Fitting a minibinder to a DUF4127 family protein

This site on a DUF4127 family protein from Enterobacteriaceae poses a problem of mixed chemistry. Greasy side chains on a helix and the neighbouring strands lie among polar and charged groups, so a binder has to cover the hydrophobic surface without burying those groups unpaired.

The target sequence, which may be one domain of the protein: MNIISIPLDIRPYNYDFLISLASMDSNISLKMPAKEILGYKKQPASHQAVDDFINSHCADSDALIISLDMYLYGGLFPARIHQMELTELIARLNKIKTLKESYPALKIYVTGATYAKI

The starting binder, 73 residues long: QRRVKAVYFANEDPELARRVRDELAEARRDLLATFRVDGVRFRIYRIGNFLVGFATDEKTGKLLNVYAIELED

Structure prediction before any mutation:
Amino acid sequence: MNIISIPLDIRPYNYDFLISLASMDSNISLKMPAKEILGYKKQPASHQAVDDFINSHCADSDALIISLDMYLYGGLFPARIHQMELTELIARLNKIKTLKESYPALKIYVTGATYAKI
Amino acid sequence: QRRVKAVYFANEDPELARRVRDELAEARRDLLATFRVDGVRFRIYRIGNFLVGFATDEKTGKLLNVYAIELED
């Protein structure tokens, strides 16, 4: 069972916590981007680096857990201070839709609102 | 072989996280592990087919996050 996750940020309860939870079952393999590509405080994560991580693992993954604030804005602080245009936001969201269409067996779980399954 | 049925989480919604914790309080649950990272405590339980984790601030006791992974039988 292969899970990939794009967390909200590098804080322990968003990053290390999911790793710890997955470690309780040896049949779960969890992969997350290295902390250095996920940004720090007001410095946002690169959209390209996040997209590269997702695209390089989707074919071998059973589930993707993705934070919208990280995916759209590059982290929690960038999401609170962003100036992105609506067109750019829609283009980012359409990439998730395309991903779901390209990998119909991939379960995509979206965070940043409520319990959701796309 | 796919072993994960669903993933549940309550990240930045403390009221949802508290409600999940309270609704599971009466369930038979096994503490699997406790971790401590940078002032945050993780308590991880097995509850039936679920792995359920609670992340709390060690100094205040505030519930910071809940994750649950539902496994297939």

The binder meets the target mainly through its beta strands. All structures and binding effects here come from a computer model, and none has been measured. Each round makes one or more swaps in the incumbent, meaning the best design so far.

Round 1 makes L64Y and V66M, and the predicted bond with the target is weaker than in the starting design. Both sit on strand 5, where L64 rests against target Y13 and V66 grazes target F17. The larger side chains may fit poorly, but the variant cannot be placed reliably, so there are no new contacts to check.

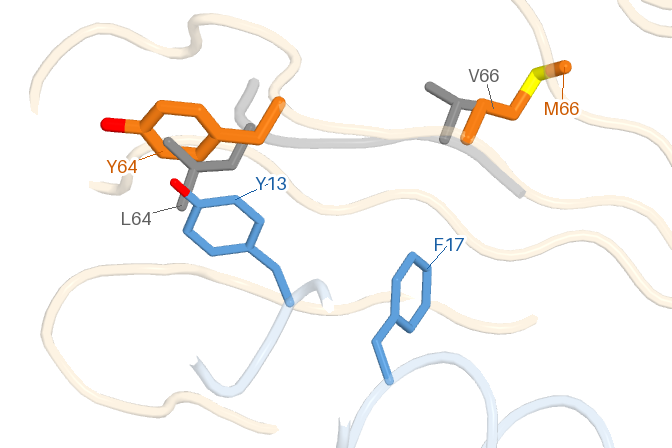
L64Y and V66M beside target Y13 and F17, with old side chains gray, new ones orange and target residues blue. The close-ups each come from a single predicted structure, whose polar contacts are dashed; only those that persist from model to model count as bonds in the text.

Round 2 makes V4I and Y67A, and what happens to predicted binding is that it goes up. In the binder's opening loop, I4 keeps target M1 and I3, adds I28, and moves its backbone hydrogen bond from target K107 to Y109. On strand 5, Y67 covers target F17, L18 and L21, while alanine keeps only F17. Removing the ring may let its neighbours settle, since binder F9 now reaches target L18 and binder I69 reaches target A22. Either swap could be responsible, and both carry forward.

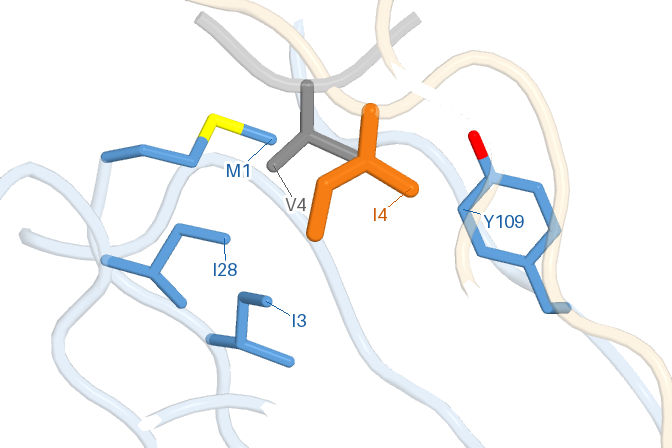
V4I with target M1, I3, I28 and Y109.

In round 3 the binder carries L71Y, and its modelled association is strongly favored over the incumbent's. The leucine on strand 5 only brushes target D25 and I28. Tyrosine lies against D25 and hydrogen bonds to it, and the binder's pose shifts. A hydroxyl offers a carboxylate a partner that leucine cannot, which probably explains the gain. Y71 is kept.

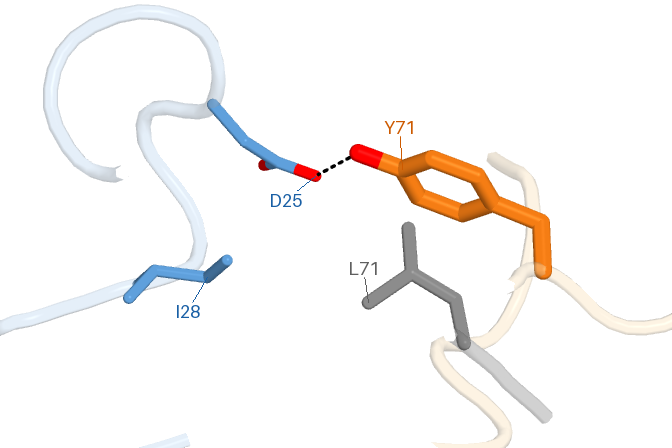
L71Y with target D25 and I28.

Round 4 brings F42R and A68E, which would seem to leave predicted affinity far lower. F42 on strand 3 nestles among target P12, D16, F17 and S20, and A68 on strand 5 just reaches target L21. No dependable pose emerges. Putting charges into a largely nonpolar contact is a plausible cause.

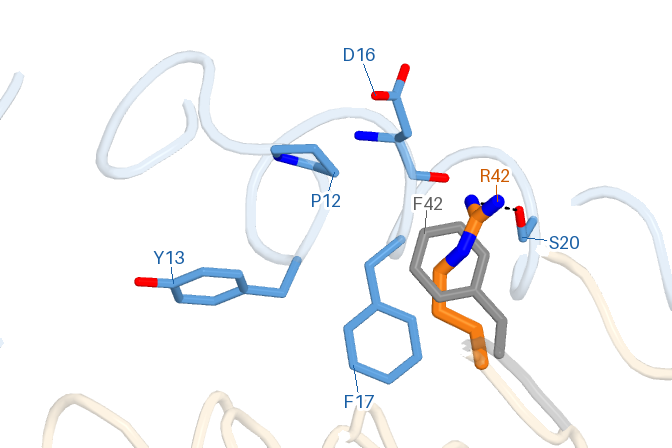
F42R with target P12, Y13, D16, F17 and S20.

Round 5 combines V40L, F42Y and G53F, and the computed strength of binding shrinks sharply. In the incumbent, V40 covers target P12 and Y13 alongside binder F42, while G53 on strand 4 lies near target F17 and L21. All three swaps add bulk, so crowding is possible, though the model finds no clear arrangement to confirm it.

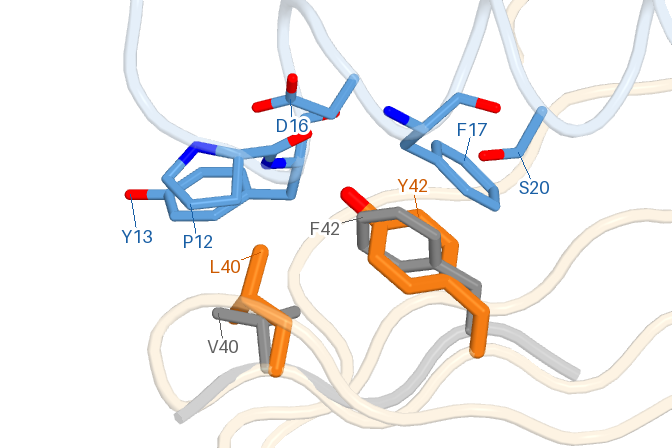
F42Y and V40L, overlaid on the earlier pose, with target P12, Y13, D16, F17 and S20.

Round 6 makes A6D, F9V and I69F, and the predicted bond is stronger than in the incumbent. On strand 5, I69 touches target L21 and I28, and phenylalanine extends that to L18 and A22. On strand 1, the smaller V9 trades target L18 and I65 for T111, while D6 merely skims target Y109. Binder V7 also settles onto target I65 and Y109, and binder N11 onto target L8. The new ring may fill space that the old one vacates, but no swap is isolated. All three join the incumbent.

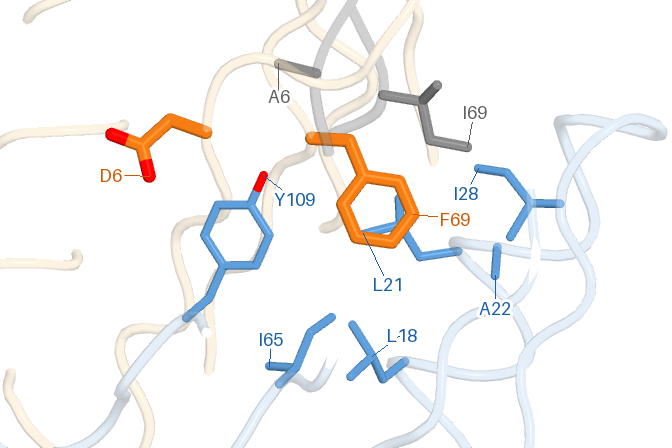
I69F and A6D with target L18, L21, A22, I28, I65 and Y109.

With V37I, F42M and Y71E in round 7, predicted binding goes down steeply. I37 on strand 2 keeps target P12 and D16, but M42 loses target S20, and E71 replaces the hydrogen bond to target D25 with a nearby negative charge. Repulsion and the loss of the ring at binder position 42 could both contribute.

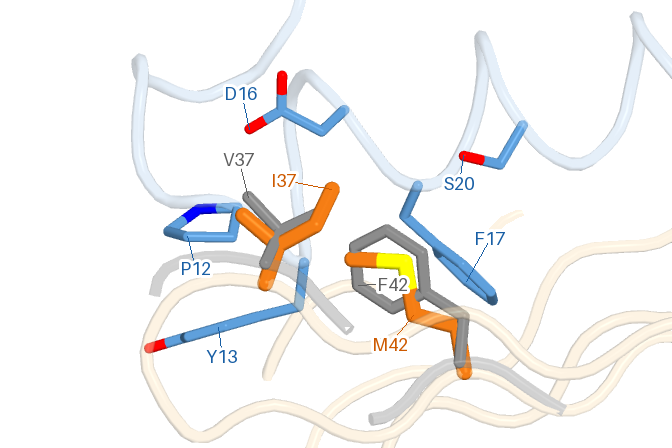
F42M and V37I with target P12, Y13, D16, F17 and S20.

For the round 8 binder, carrying V7E, L64K and V66T, modelled association is heavily disfavored relative to the incumbent. E7 gives up the valine's hold on target I65 and Y109, a patch that presumably has little to offer a carboxylate. K64 still leans on target Y13, and T66 makes only glancing contacts. The pose also shifts, breaking the salt bridge from binder E12 to target R11.

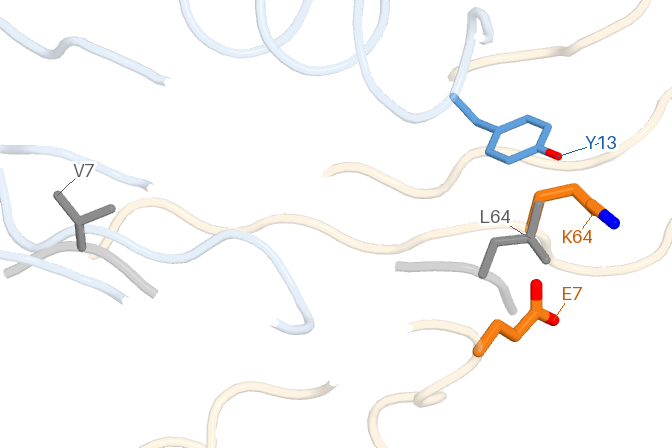
V7E and L64K with target Y13, the old binder overlaid on the new pose.

In round 9, it would seem that Q1H leaves predicted affinity about where it was. Histidine at the binder's tip still touches target N27 but drops the hydrogen bond, which suggests that bond is worth little. The incumbent keeps Q1.

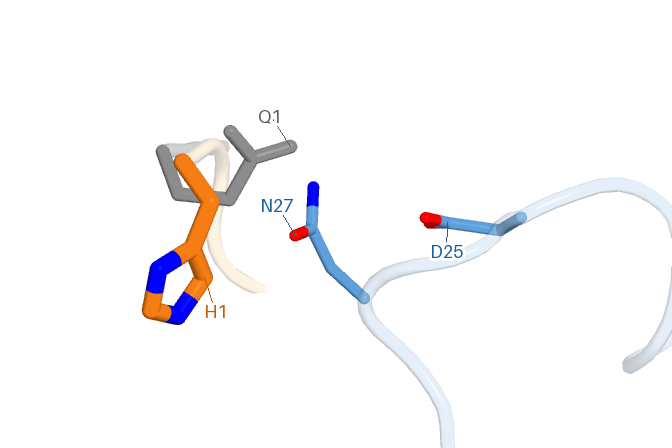
Q1H with target D25 and N27.

For round 10, with V7D, F35L and A55G, the expected strength of binding shrinks greatly. Three nonpolar contacts are altered at once: binder V7 on target I65 and Y109, binder F35 on target S20 and M24, and binder A55 on target F17. Lost hydrophobic packing is a reasonable guess, although the variant has no trustworthy pose.

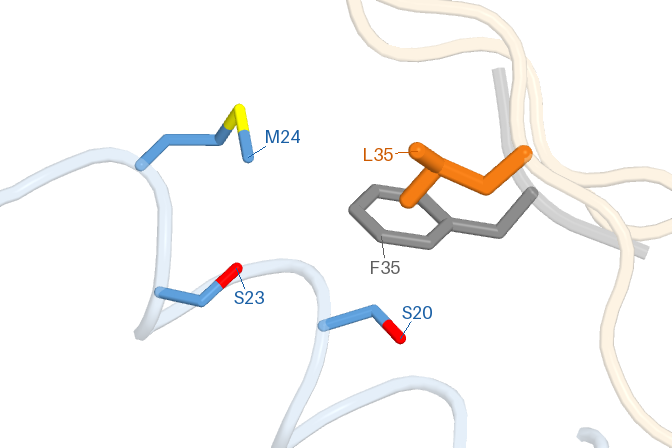
F35L, overlaid on the earlier pose, with target S20, S23 and M24.

In the round 11 variant, with N11V, L51V and Y71A, the predicted bond is much weaker than in the incumbent. V11 in a loop lets go of target L8, the shorter V51 on strand 4 keeps target M24 but misses L21, and A71 cannot reach target D25. Given round 3, losing the tyrosine probably accounts for part of the drop.

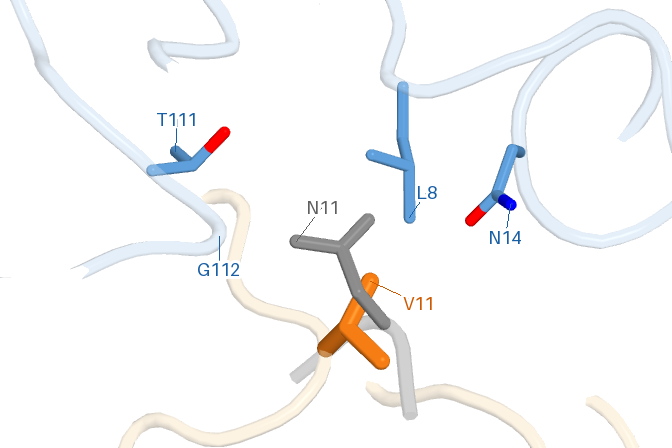
N11V with target L8, N14, T111 and G112.

Round 12 makes A55M alone, and computed binding goes down. From strand 4, methionine keeps the alanine's contact with target F17 and adds Y13. However, binder F35, V37 and V40 lose their contacts with target M24, D16 and P12, respectively. The longer side chain seems to prop the sheet away from the target, so a local gain costs packing elsewhere.

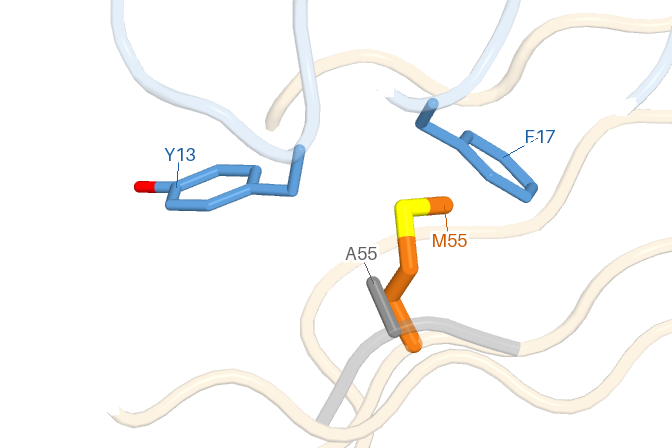
A55M with target Y13 and F17.

For the binder carrying D6H in round 13, modelled association is on par with the incumbent. Either side chain only grazes target Y109, so this strand 1 position appears to contribute little directly. D6 stays.

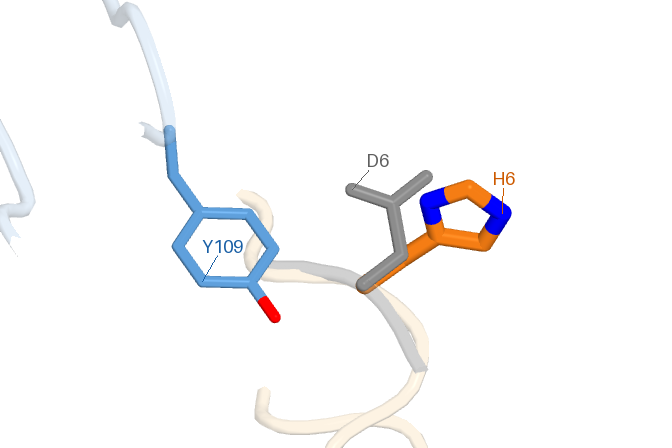
D6H with target Y109.

Round 14 brings E12L, F35E and F42M, which appear to leave predicted affinity much lower. L12 in a loop exchanges salt bridges to target R11 and R80 for nonpolar contact with L8 and L76. E35 on strand 2 hydrogen bonds to target S20 but abandons M24, and M42 again loses target S20. The new contacts apparently fail to repay the loss of the charge pairs and both rings.

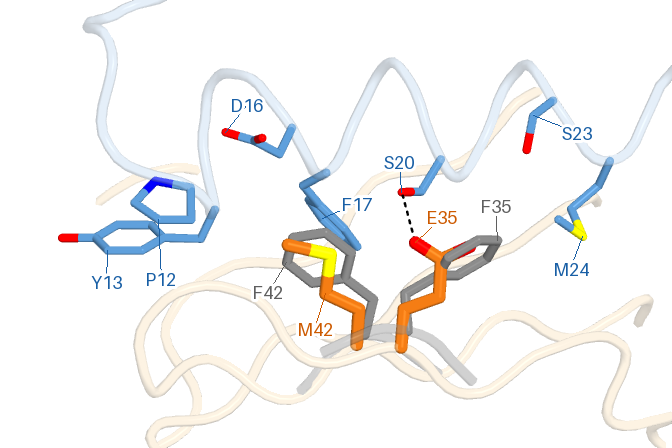
F42M and F35E with target P12, Y13, D16, F17, S20, S23 and M24.

Round 15 combines V40E, I44W and L64M, and the computed strength of binding shrinks markedly. On strand 3, E40 adds a hydrogen bond to the backbone of target Y13, while W44 reaches target F17 and hydrogen bonds to S20. M64 stays on target Y13. Meanwhile binder L32 loses target M24, and binder F42 loses target S20. The contacts alone do not explain so large a drop, but partly burying a charge and accommodating tryptophan may both be costly.

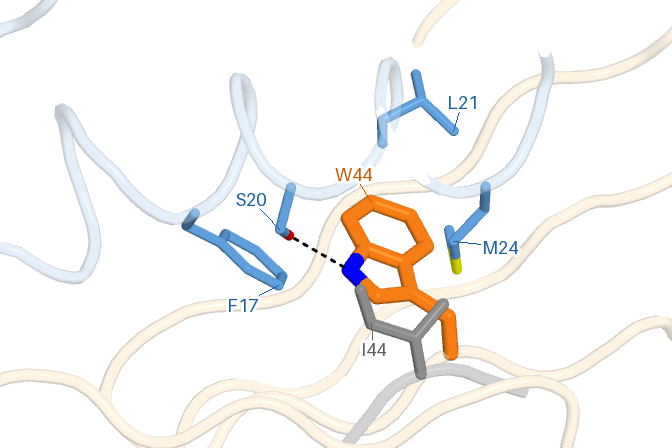
I44W with target F17, S20, L21 and M24.

With E12D and N65F in round 16, the predicted bond is far weaker than in the incumbent. The shorter D12 holds target R11 but not R80. On strand 5, N65 hydrogen bonds to target N14 and the Y13 backbone and also touches F17, whereas phenylalanine simply rests on Y13. Binder F35, V37 and V40 lose the same contacts as in round 12, hinting again that bulk near target Y13 lifts the sheet.

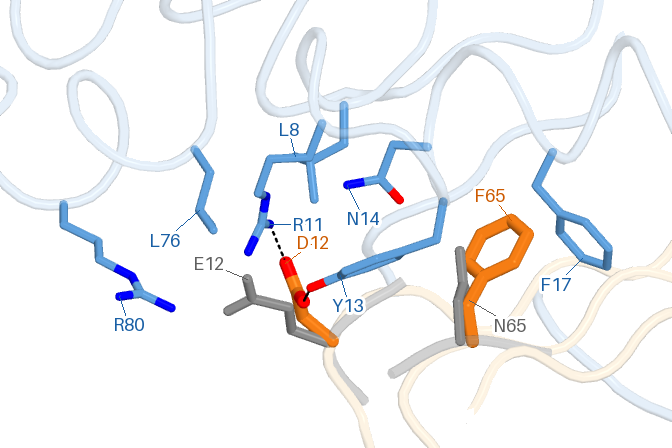
N65F and E12D with target L8, R11, Y13, N14, F17, L76 and R80.

Round 17 makes D6Y, F42Y and V52F, and expected binding goes down a long way. Binder positions 6 and 52 remain marginal contacts. Y42 hydrogen bonds to the backbone of target Y13 and keeps F17, but leaves P12, D16 and S20, and binder F35, V37 and D38 lose contacts too. Satisfying the added hydroxyl may pull the ring out of its seat.

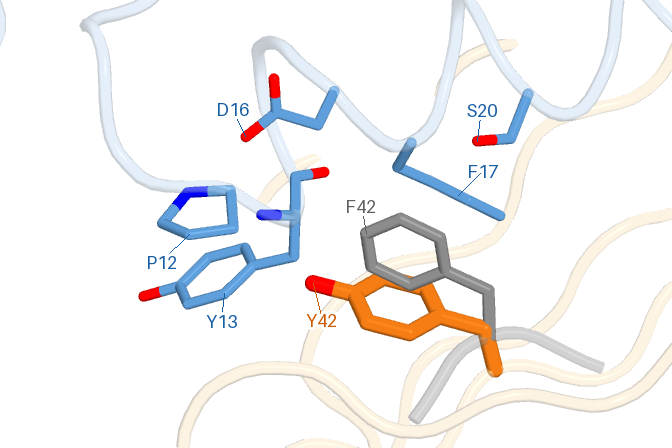
F42Y with target P12, Y13, D16, F17 and S20.

For round 18, with Q1H and N11S, the predicted strength of binding persists. This time H1 keeps the hydrogen bond to target N27, while S11 only brushes target L8 and N14. The asparagine's closer contact with target L8 therefore looks dispensable. Neither swap is adopted.

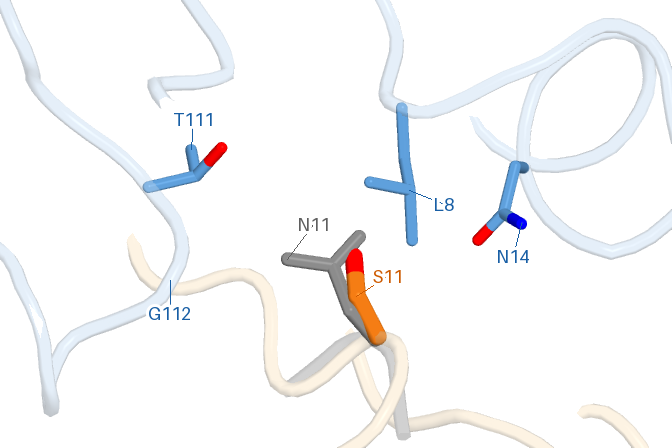
N11S with target L8, N14, T111 and G112.

The best design overall is the one from round 6, which carries V4I, A6D, F9V, Y67A, I69F and L71Y and is predicted to bind far better than the start.

Its sequence: QRRIKDVYVANEDPELARRVRDELAEARRDLLATFRVDGVRFRIYRIGNFLVGFATDEKTGKLLNVAAFEYED

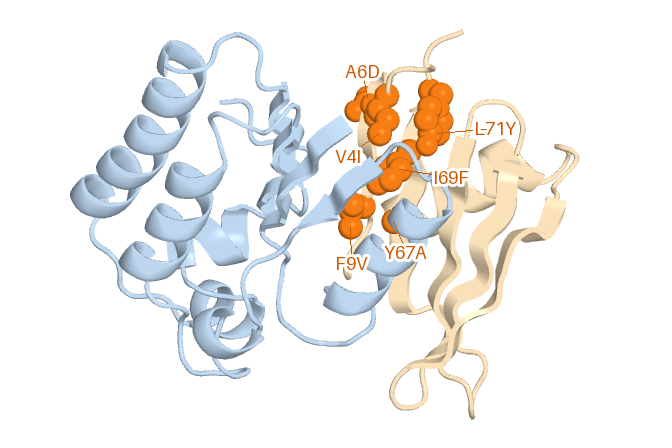
The whole final complex, with the target pale blue, the binder pale orange and side chains that differ from the start as orange spheres.

The predictions favor a closely fitting hydrophobic sheet over target F17, L18, L21 and M24 and the adjoining P12 and Y13. On the binder, that means phenylalanines at 35, 42 and 69, aliphatic side chains at 37, 40, 44, 51 and 64, and small residues at 55 and 67, with a nonpolar residue at 7 for target I65 and Y109. Around this core they favor matched polar partners: binder Y71 for target D25, binder E12 for target R11 and R80, and binder N65 for target N14 and the Y13 backbone. Single swaps support Y71 and A55, while the other preferences are inferred from contacts and combined swaps.

Binder positions 1, 6 and 11 tolerate some change. The modelled results argue against putting charges in the hydrophobic face, an acid beside target D25, or extra bulk near target Y13 and F17. They also argue for keeping binder F42, since every variant that replaces it fares far worse, though always with other swaps alongside.